Researcher: The target is the ribonuclease VapC from Acidimicrobiales, the toxin half of a toxin–antitoxin pair, and the sequence may cover only one domain of it. Target sequence: MAGLIVVDASALIAYLDAEDTHHDDAMPSLIAVDRFVVHPVTLAEVLVHPVRRGTEMDVRNTLTTIGLHESPMTIDPVSLARLRVETGLKMPDTLVLATAIWHDAAVLAFDARLRAAAASRGLLAGSI

The binder is a nanobody. Starting sequence: EVQLVESGGGLVQAGGSLRLSCVASGITRLPNSMAWYRQPPGNERDWVATIKGDFTFYADSVKGRFTVSRDNAKNTLYLQMNSLEPEDTATYYCWDGRRRIWGQGTLVTVSS

Predicted starting complex, target first:
Amino acid sequence: MAGLIVVDASALIAYLDAEDTHHDDAMPSLIAVDRFVVHPVTLAEVLVHPVRRGTEMDVRNTLTTIGLHESPMTIDPVSLARLRVETGLKMPDTLVLATAIWHDAAVLAFDARLRAAAASRGLLAGSI
Amino acid sequence: EVQLVESGGGLVQAGGSLRLSCVASGITRLPNSMAWYRQPPGNERDWVATIKGDFTFYADSVKGRFTVSRDNAKNTLYLQMNSLEPEDTATYYCWDGRRRIWGQGTLVTVSS
Repeated sequence: MAGLIVVDASALIAYLDAEDTHHDDAMPSLIAVDRFVVHPVTLAEVLVHPVRRGTEMDVRNTLTTIGLHESPMTIDPVSLARLRVETGLKMPDTLVLATAIWHDAAVLAFDARLRAAAASRGLLAGSI
Repeated sequence: EVQLVESGGGLVQAGGSLRLSCVASGITRLPNSMAWYRQPPGNERDWVATIKGDFTFYADSVKGRFTVSRDNAKNTLYLQMNSLEPEDTATYYCWDGRRRIWGQGTLVTVSS
């Protein structure tokens, strides 16, 4: 199985920040897979704080080095809105779930609501 | 079909060393990311070390004592374990980061 993983912003942030409460879970999980996928809008969310600090190129290079690939999914506004209504997720998490559905990929995330929505669709990543 | 087979486990005295091997069959080259995990008796599987491209990563509990490496010509991943302690006793598993599959495991027992 080609085990494709889609990652949410908080998991990426947790990987990048050694003091994040989820760092010790995020780092091994992310580095253990060859590749993972992030939608460009989700990646933009991750890069906001790096841009404020002038470190955005270093952060992007780091993520690419560990296997980040940007999803080519185009956003269908109606489909995304329906998914948000169905799940009750906030829009950033709805986009992550939509990305996973589009790729038929498993979600790597720590947020309980996003994890539950992914699990109900058979898209939750197992322990690595 | 891709299979991972670990070897090199056994009984060793505290302070000793072992080198584990994981041979990958059914592929022409190792994936970019490979890892070692371990499962202590009666516990969950814990991450030990990852090699990814030219980078290596280690759990805090093994830093400075364990070294992960690979030989692409032999399709083999290695874990050199030095200064072993009883807390290192576990079944050690090889992980293929591309196919997300496990090896069968090799038992390491460290006696006091």

Where does it sit, and what holds it there?

Modeller: First, a caution: the structures and the binding outcomes are both computed from modelled complexes, not measured, so whether any of these designs really binds is unknown. Numbering simply runs along each chain.

The target's site is mostly nonpolar: M27, P28, I31, A32 and I66 on helices, I5 on a strand, G3 and V33 in loops. Its acidic residue is D34. On the binder, CDR1 residues N32 and S33 both hydrogen-bond to D34 through their backbones, and S33's side chain also bonds to the backbone of I31 and A32. In CDR2, T50 and F57 rest on I31, F55 lies on T65, and K52's side chain bonds to the backbone of L30, I31, V33 and I66. Framework W47 covers M27, P28 and I31. In CDR3, W95 holds A32, G97 pairs backbone to backbone with D34, R98 lies against D34, and R100 reaches G3, I5 and V33.

Researcher: Round 1 is R98T, in CDR3. Is this variant a poorer binder than the baseline?

Modeller: Yes, a poorer binder, by prediction. R98 lies against the target's D34, while T98 has no reliably modelled position. Removing a positive charge beside an acidic residue could plausibly cost something, but without a dependable pose that stays tentative. The baseline keeps R98.

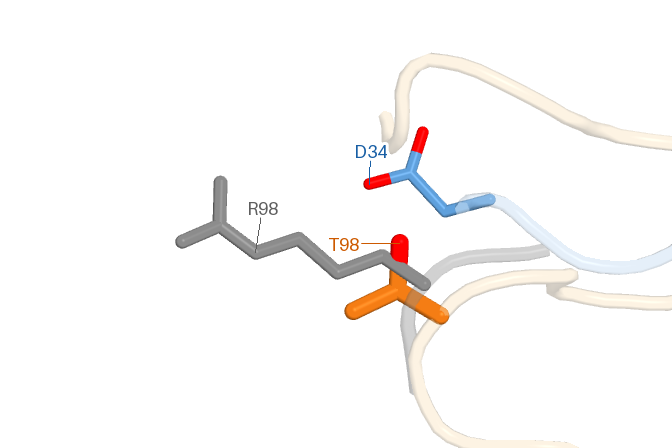
R98T beside the target's D34, with the old side chain in gray, the new one in orange and the target residue in blue. These views use one predicted model apiece and draw its polar contacts as dashes; some don't hold up in repeat predictions, and the text doesn't count them.

Researcher: Round 2 pairs P31V in CDR1 with G97N in CDR3. True or false: the variant would outperform the baseline.

Modeller: False; it is predicted to underperform by a wide margin. P31 only grazes D34, whereas G97 shares a backbone-to-backbone hydrogen bond with it. Neither replacement is placed with confidence. G97 has no side chain, so N may crowd a close contact, but the pair doesn't show which mutation does the harm. Both are dropped.

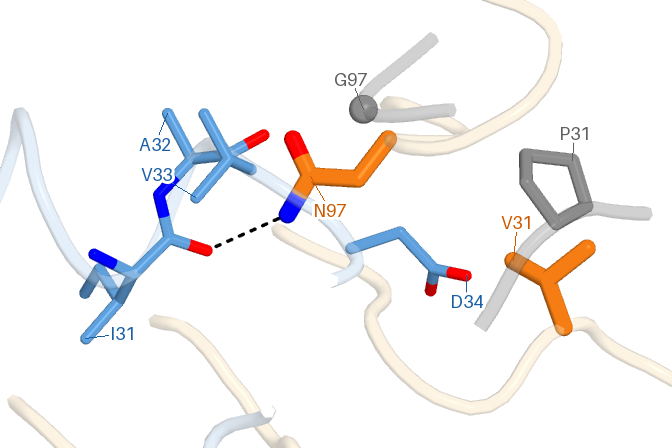
P31V and G97N near the target's I31, A32, V33 and D34.

Researcher: Round 3 pairs S33T in CDR1 with F57W in CDR2. Could that weaken the interaction?

Modeller: Unlikely; the model expects it to strengthen. S33 bonds to the backbone of I31 and A32; T33 gives that up but rests on A32, V33 and D34, and its side chain now bonds to D34 as well. F57 touches I31 alone, while W57 spreads over M27, I31 and I66. N32 loses its bond to D34. The larger aromatic surface probably suits this nonpolar patch, though the two mutations aren't separated. T33 and W57 both join the baseline.

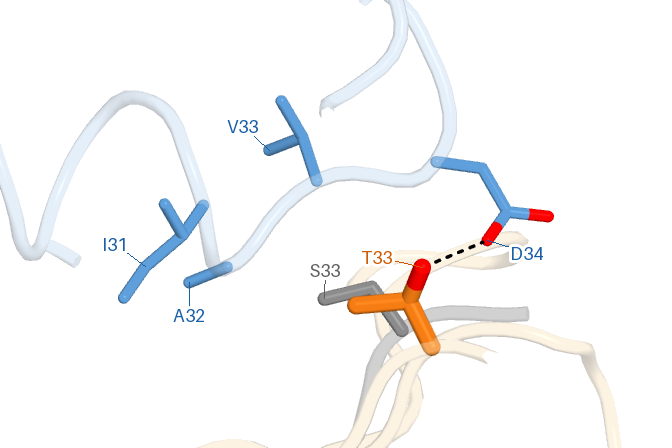
S33T near the target's I31, A32, V33 and D34.

Researcher: Round 4 brings R98T back, now with F55M in CDR2. Any binding benefit?

Modeller: Yes, a predicted benefit. M55 lies on T65 just as F55 does, and T98 makes only slight contact with A2 and D34, where R98 has a fuller one. Nearby, N32 gains a hydrogen bond to D34, and T33 loses its backbone bond there but keeps the side-chain one. The contacts don't clearly explain the gain. R98T does worse alone in round 1, but the baseline has changed since, so F55M can't simply take the credit. M55 and T98 carry forward.

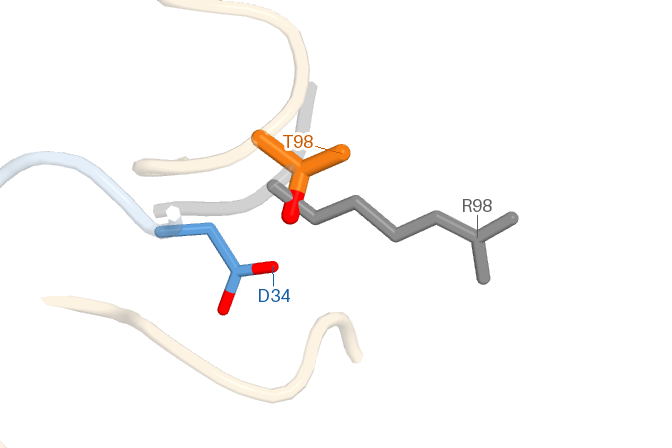
R98T beside the target's D34.

Researcher: Round 5 changes two CDR1 neighbours, N32H and T33V. Does that compromise binding relative to the baseline?

Modeller: Yes, the prediction is that it compromises it badly. N32 and T33 both hydrogen-bond to D34, and T33 also rests on A32 and V33. The variant has no trustworthy pose, so the new contacts are unknown. V cannot hydrogen-bond through its side chain, which may explain part of the drop; H32's share is unclear. N32 and T33 stay.

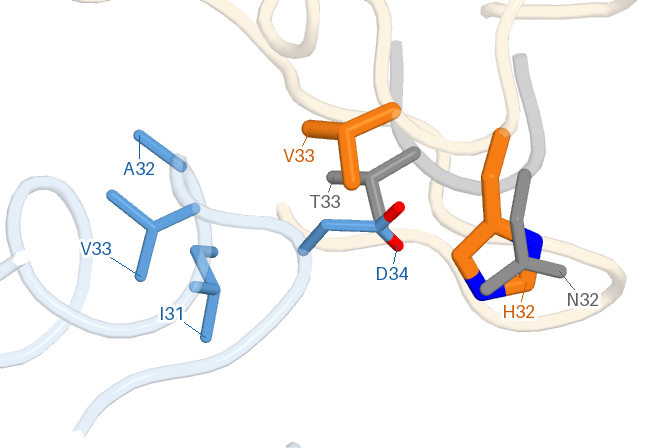
N32H and T33V near the target's I31, A32, V33 and D34.

Researcher: Round 6 is T33M with G97I. After it, does the binder hold the target more or less avidly?

Modeller: Less avidly, it seems, and the predicted fall is large. The baseline has T33 bonded to D34 and G97 paired with D34's backbone. The model settles on no position for M33 or I97. Both replacements are bulkier and nonpolar, a doubtful match for contacts around a charged residue, but their effects can't be told apart. Neither is kept.

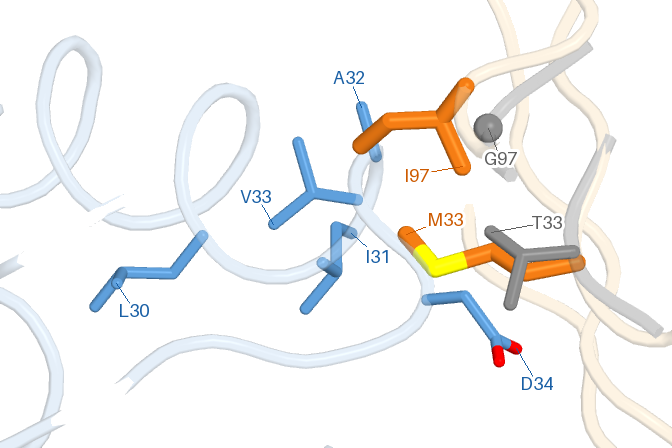
T33M and G97I, laid onto the earlier design's pose, near the target's L30, I31, A32, V33 and D34.

Researcher: Round 7 is a single mutation in CDR3, R100F. Is the variant a poorer binder than the baseline?

Modeller: No, it is predicted to be a better one. R100 lies on G3 and I5; F100 covers both and adds V33. Y37, in the framework, gains a side-chain hydrogen bond to the backbone of I128, and W95 now packs against A32. An uncharged aromatic ring likely suits these nonpolar neighbours better than a charged chain. Since nothing else changes, the gain belongs to this mutation, and F100 enters the baseline.

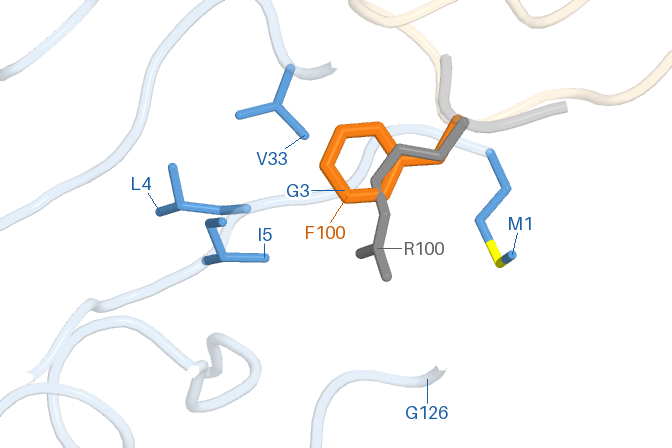
R100F near the target's M1, G3, L4, I5, V33 and G126.

Researcher: Round 8 puts the R back with F100R and adds N32G in CDR1. True or false: this outperforms the baseline.

Modeller: False; it is expected to underperform. F100 touches G3, I5 and V33, but R100 keeps only I5. N32 bonds to D34, while G32, with no side chain to offer, hardly meets it. Both changes thin the interface, and the round doesn't apportion the loss. F100 and N32 remain.

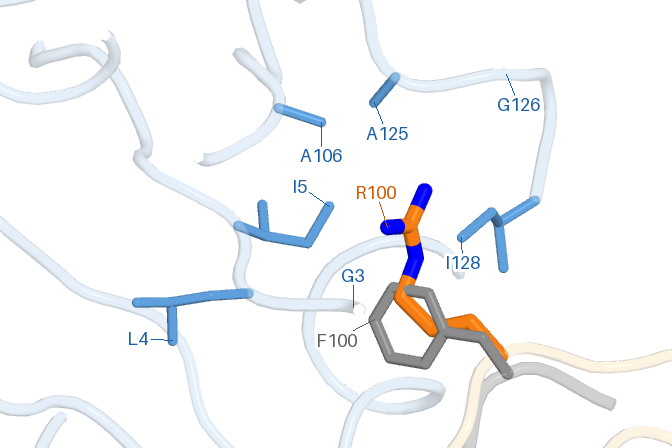
F100R near the target's G3, L4, I5, A106, A125, G126 and I128.

Researcher: Round 9 is W57I in CDR2 with R99V in CDR3. Could it weaken the interaction?

Modeller: Yes, it likely weakens it, and severely. W57 rests on I31, while R99 merely brushes G3. The new side chains can't be located with confidence. I is nonpolar too, but it lacks W's broad aromatic face, which may matter here. R99V could also contribute, so the blame stays shared. The baseline is unchanged.

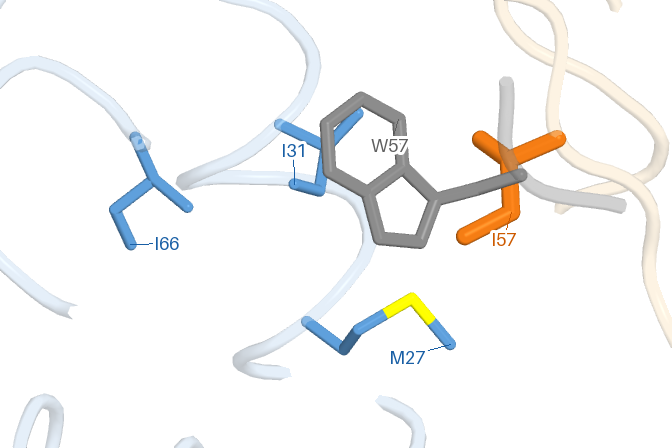
W57I near the target's M27, I31 and I66.

Researcher: Round 10 is T33S, restoring the original CDR1 residue, with F100N in CDR3. Any binding benefit?

Modeller: None is predicted; the pair is a serious liability. T33 touches A32, V33 and D34, and F100 covers G3, I5 and V33. What S33 and N100 do instead is unresolved. Swapping an aromatic ring for a polar side chain on a nonpolar surface is a plausible cost, though T33S may add to it. T33 and F100 stay.

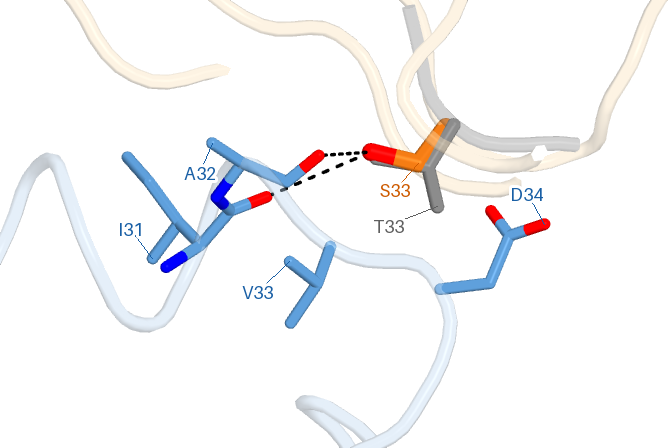
T33S near the target's I31, A32, V33 and D34.

Researcher: Round 11 is T50I in CDR2 with G97L in CDR3. Does it compromise binding relative to the baseline?

Modeller: Yes, by a large predicted margin. T50 sits on I31, and G97 makes its backbone pairing with D34. No dependable arrangement emerges for I50 or L97. Both side chains are larger than the ones they replace, so crowding is possible, but the two can't be disentangled. Both are rejected.

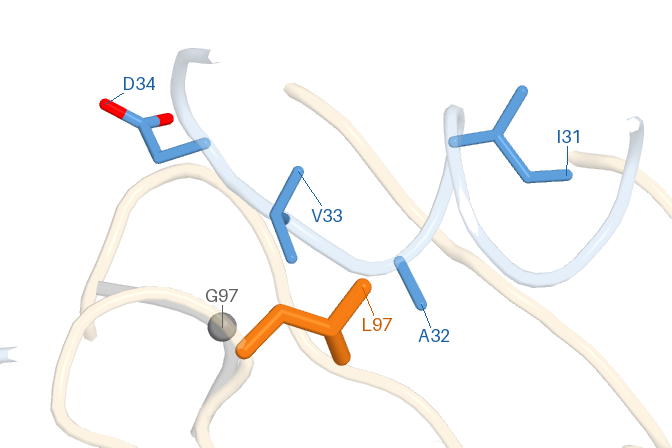
G97L, laid onto the earlier design's pose, near the target's I31, A32, V33 and D34.

Researcher: Round 12 tests position 50 alone, with T50Q. Does the binder hold the target more or less avidly?

Modeller: Far less avidly, it seems from the prediction. T50 makes a compact contact with I31, and the pose of Q50 is too uncertain to read. Q is longer than T, so it may not fit where T does. This time the loss belongs to position 50 alone. T50 stays.

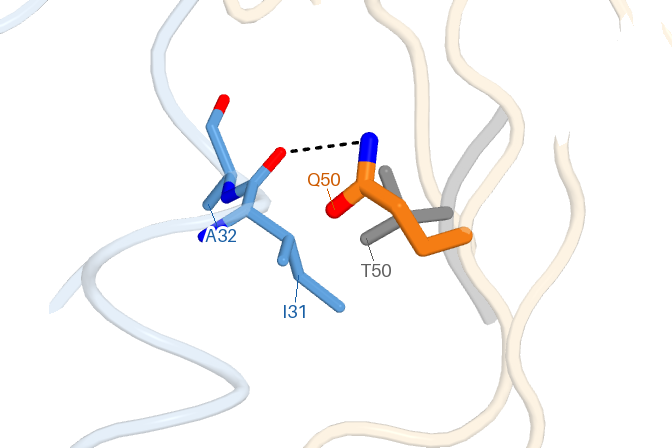
T50Q near the target's I31 and A32.

Researcher: Round 13 stays in CDR2 with T50V and K52H. Is this variant a poorer binder than the baseline?

Modeller: Yes, a much poorer one by prediction. T50 contacts I31. K52 does more: its side chain bonds to the backbone of I31, V33 and I66 while lying along I31 and I66. The variant's contacts can't be read reliably. H is shorter than K and may not span the same ground, but T50V could be as much to blame. T50 and K52 are retained.

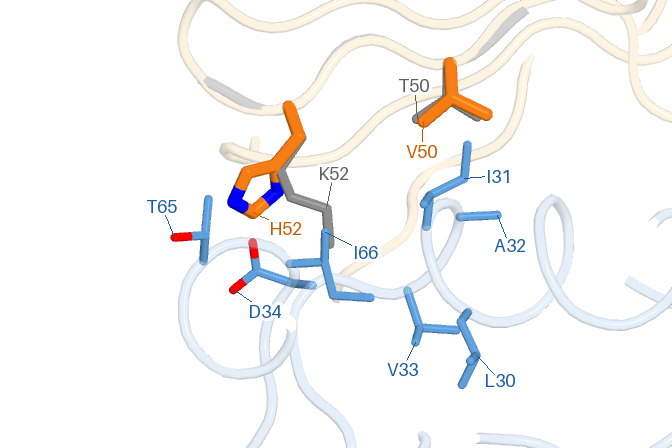
T50V and K52H, laid onto the earlier design's pose, near the target's L30, I31, A32, V33, D34, T65 and I66.

Researcher: Round 14 is M55K with W57Y, both in CDR2. True or false: it outperforms the baseline.

Modeller: False; the model has it underperforming. M55 rests on T65, but K55 finds no lasting contact. Y57 still lies on I31, as W57 does, and K52 loses its packing on I66. A charged side chain probably gains little at position 55, though W57Y may share the loss. M55 and W57 stay.

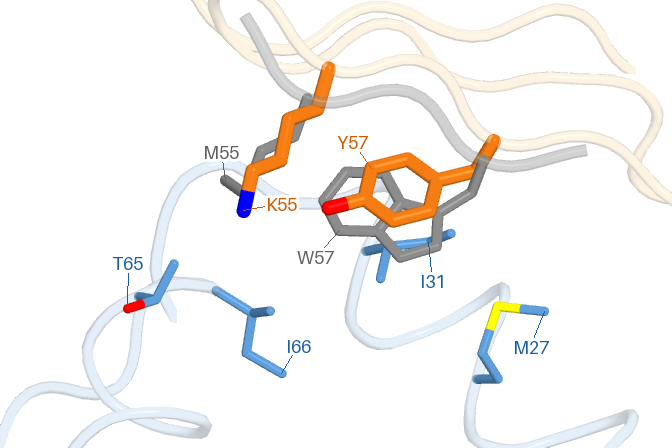
M55K and W57Y near the target's M27, I31, T65 and I66.

Researcher: Round 15 is T50D, on its own. Could it weaken the interaction?

Modeller: Yes, it likely weakens it, and greatly. On paper D50 looks good: it keeps T50's contact with I31 and adds a side-chain hydrogen bond to the backbone of A32. Y37, however, loses its bond to I128. Placing a negative charge against nonpolar I31 may cost more than the new bond returns. An added hydrogen bond is no guarantee of a better design. T50 remains.

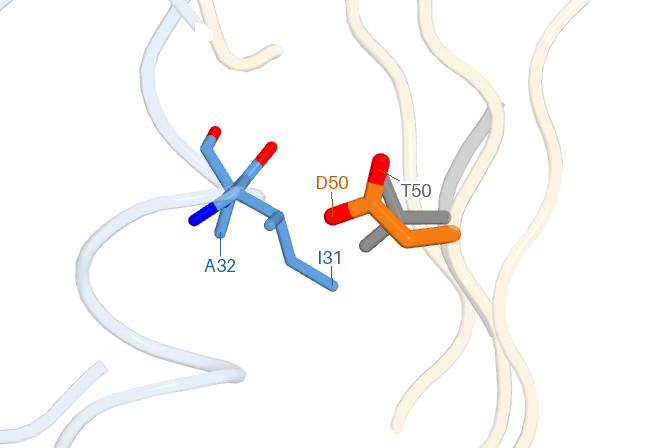
T50D near the target's I31 and A32.

Researcher: Round 16 is R99S with F100L, side by side in CDR3. Any binding benefit?

Modeller: None; it is predicted to be a heavy liability. R99 barely reaches G3, while F100 covers G3, I5 and V33. Where S99 and L100 end up is unclear. L is nonpolar but has no aromatic ring, so nonpolar character alone may not be enough at 100. R99S clouds that reading. The baseline keeps both residues.

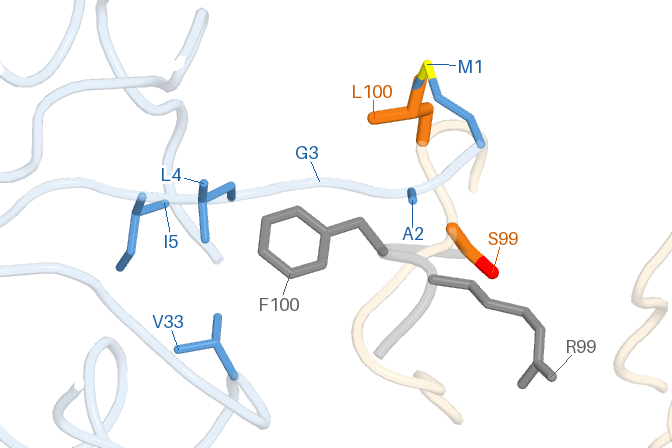
R99S and F100L, laid onto the earlier design's pose, near the target's M1, A2, G3, L4, I5 and V33.

Researcher: Round 17 is W95Y with T98W, again in CDR3. Does it compromise binding relative to the baseline?

Modeller: Yes, the prediction is a clear loss. W95 bonds to the backbone of A32 and packs on A32 and I128; Y95 keeps only the packing on A32. W98 gains contact with D34 and R35, where T98 only skims G3 and D34. Meanwhile N32 loses its bond to D34, and Y37 its bond to I128. The new contacts apparently don't repay those lost, and neither mutation can be singled out. W95 and T98 stay.

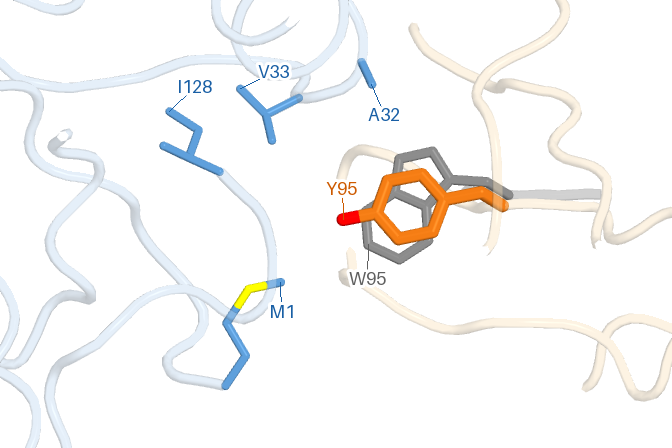
W95Y near the target's M1, A32, V33 and I128.

Researcher: Round 18 is G97D with I101V, both in CDR3. Does the binder hold the target more or less avidly?

Modeller: Much less avidly, it seems from the model. G97 pairs with D34's backbone; I101 has no steady contact with the target. The variant's pose is unreliable. D97 would bring a negative charge close to the acidic D34, so repulsion is a reasonable suspicion, with I101V's part unknown. G97 and I101 stay.

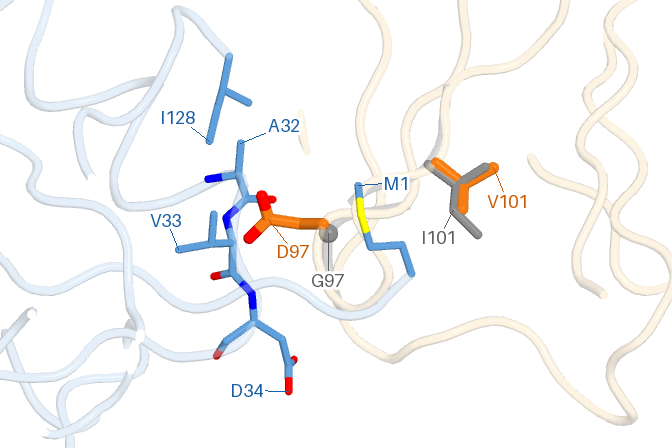
G97D and I101V, laid onto the earlier design's pose, near the target's M1, A32, V33, D34 and I128.

Researcher: Round 19 is T33A in CDR1 with G97N in CDR3. Is the variant a poorer binder than the baseline?

Modeller: Yes, far poorer by prediction. T33 bonds to D34 and rests on A32 and V33, and G97 holds its backbone pairing with D34. The replacements have no dependable placement. A33 lacks the hydroxyl that lets T33 hydrogen-bond, a likely cost, but G97N may be equally responsible. Neither is adopted.

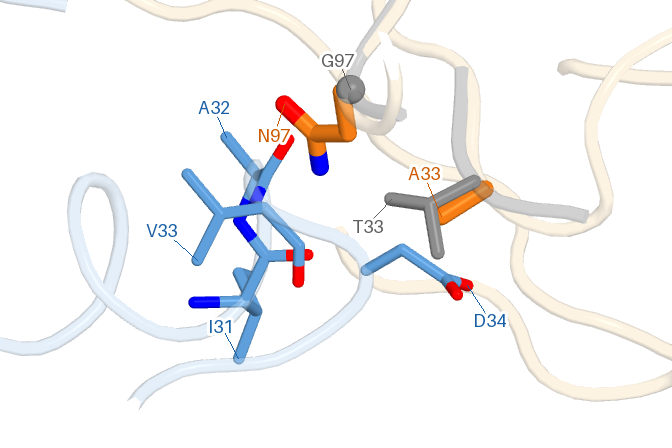
T33A and G97N, laid onto the earlier design's pose, near the target's I31, A32, V33 and D34.

Researcher: So which design comes out on top?

Modeller: The one from round 7, carrying S33T, F55M, F57W, R98T and R100F. It is predicted to bind far better than the start, with a confidently modelled interface. Final sequence: EVQLVESGGGLVQAGGSLRLSCVASGITRLPNTMAWYRQPPGNERDWVATIKGDMTWYADSVKGRFTVSRDNAKNTLYLQMNSLEPEDTATYYCWDGTRFIWGQGTLVTVSS

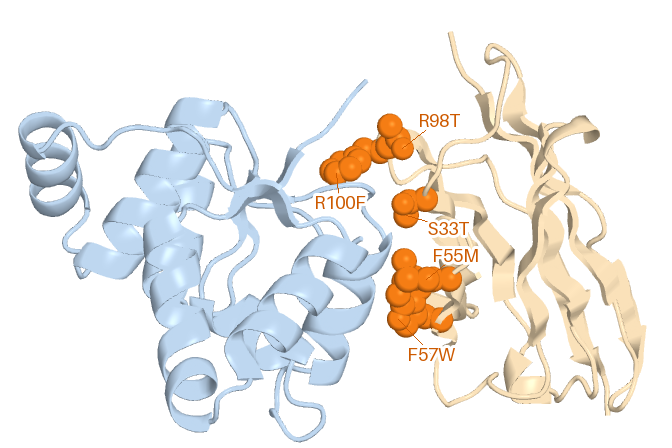
The whole final complex, with the target in pale blue, the binder in pale orange and the side chains that differ from the start as orange spheres.

Researcher: What does this target want from a binder?

Modeller: The predictions favor broad aromatic contacts on the nonpolar surface and small, precise polar contacts around D34. The clearest evidence comes from positions tested alone. At 100, F beats R over G3, I5 and V33, and R, N and L all fare worse in later pairs. At 50, a compact, uncharged T is favored: Q and D each fail badly alone, and I and V fail in pairs.

The rest is less certain, because the mutations come in pairs. At 57, W looks best on I31, with Y and I both in losing pairs. At 33, T is favored for touching A32 and V33 while bonding to D34; S, V, M and A all appear in losing pairs. G97 is best left alone, since every pair that replaces it falls far behind. N32, K52 and W95 also look worth keeping for their hydrogen bonds to D34 or to the target's backbone, and M55 seems a better choice than K against T65.

Position 98 remains open: T loses to R alone in one baseline, yet sits in the best design. The things to avoid are charge or extra length at 50, side chains at 97, and loss of the aromatic ring at 57 or 100. It also pays not to judge a mutation by one attractive new contact, as T50D shows.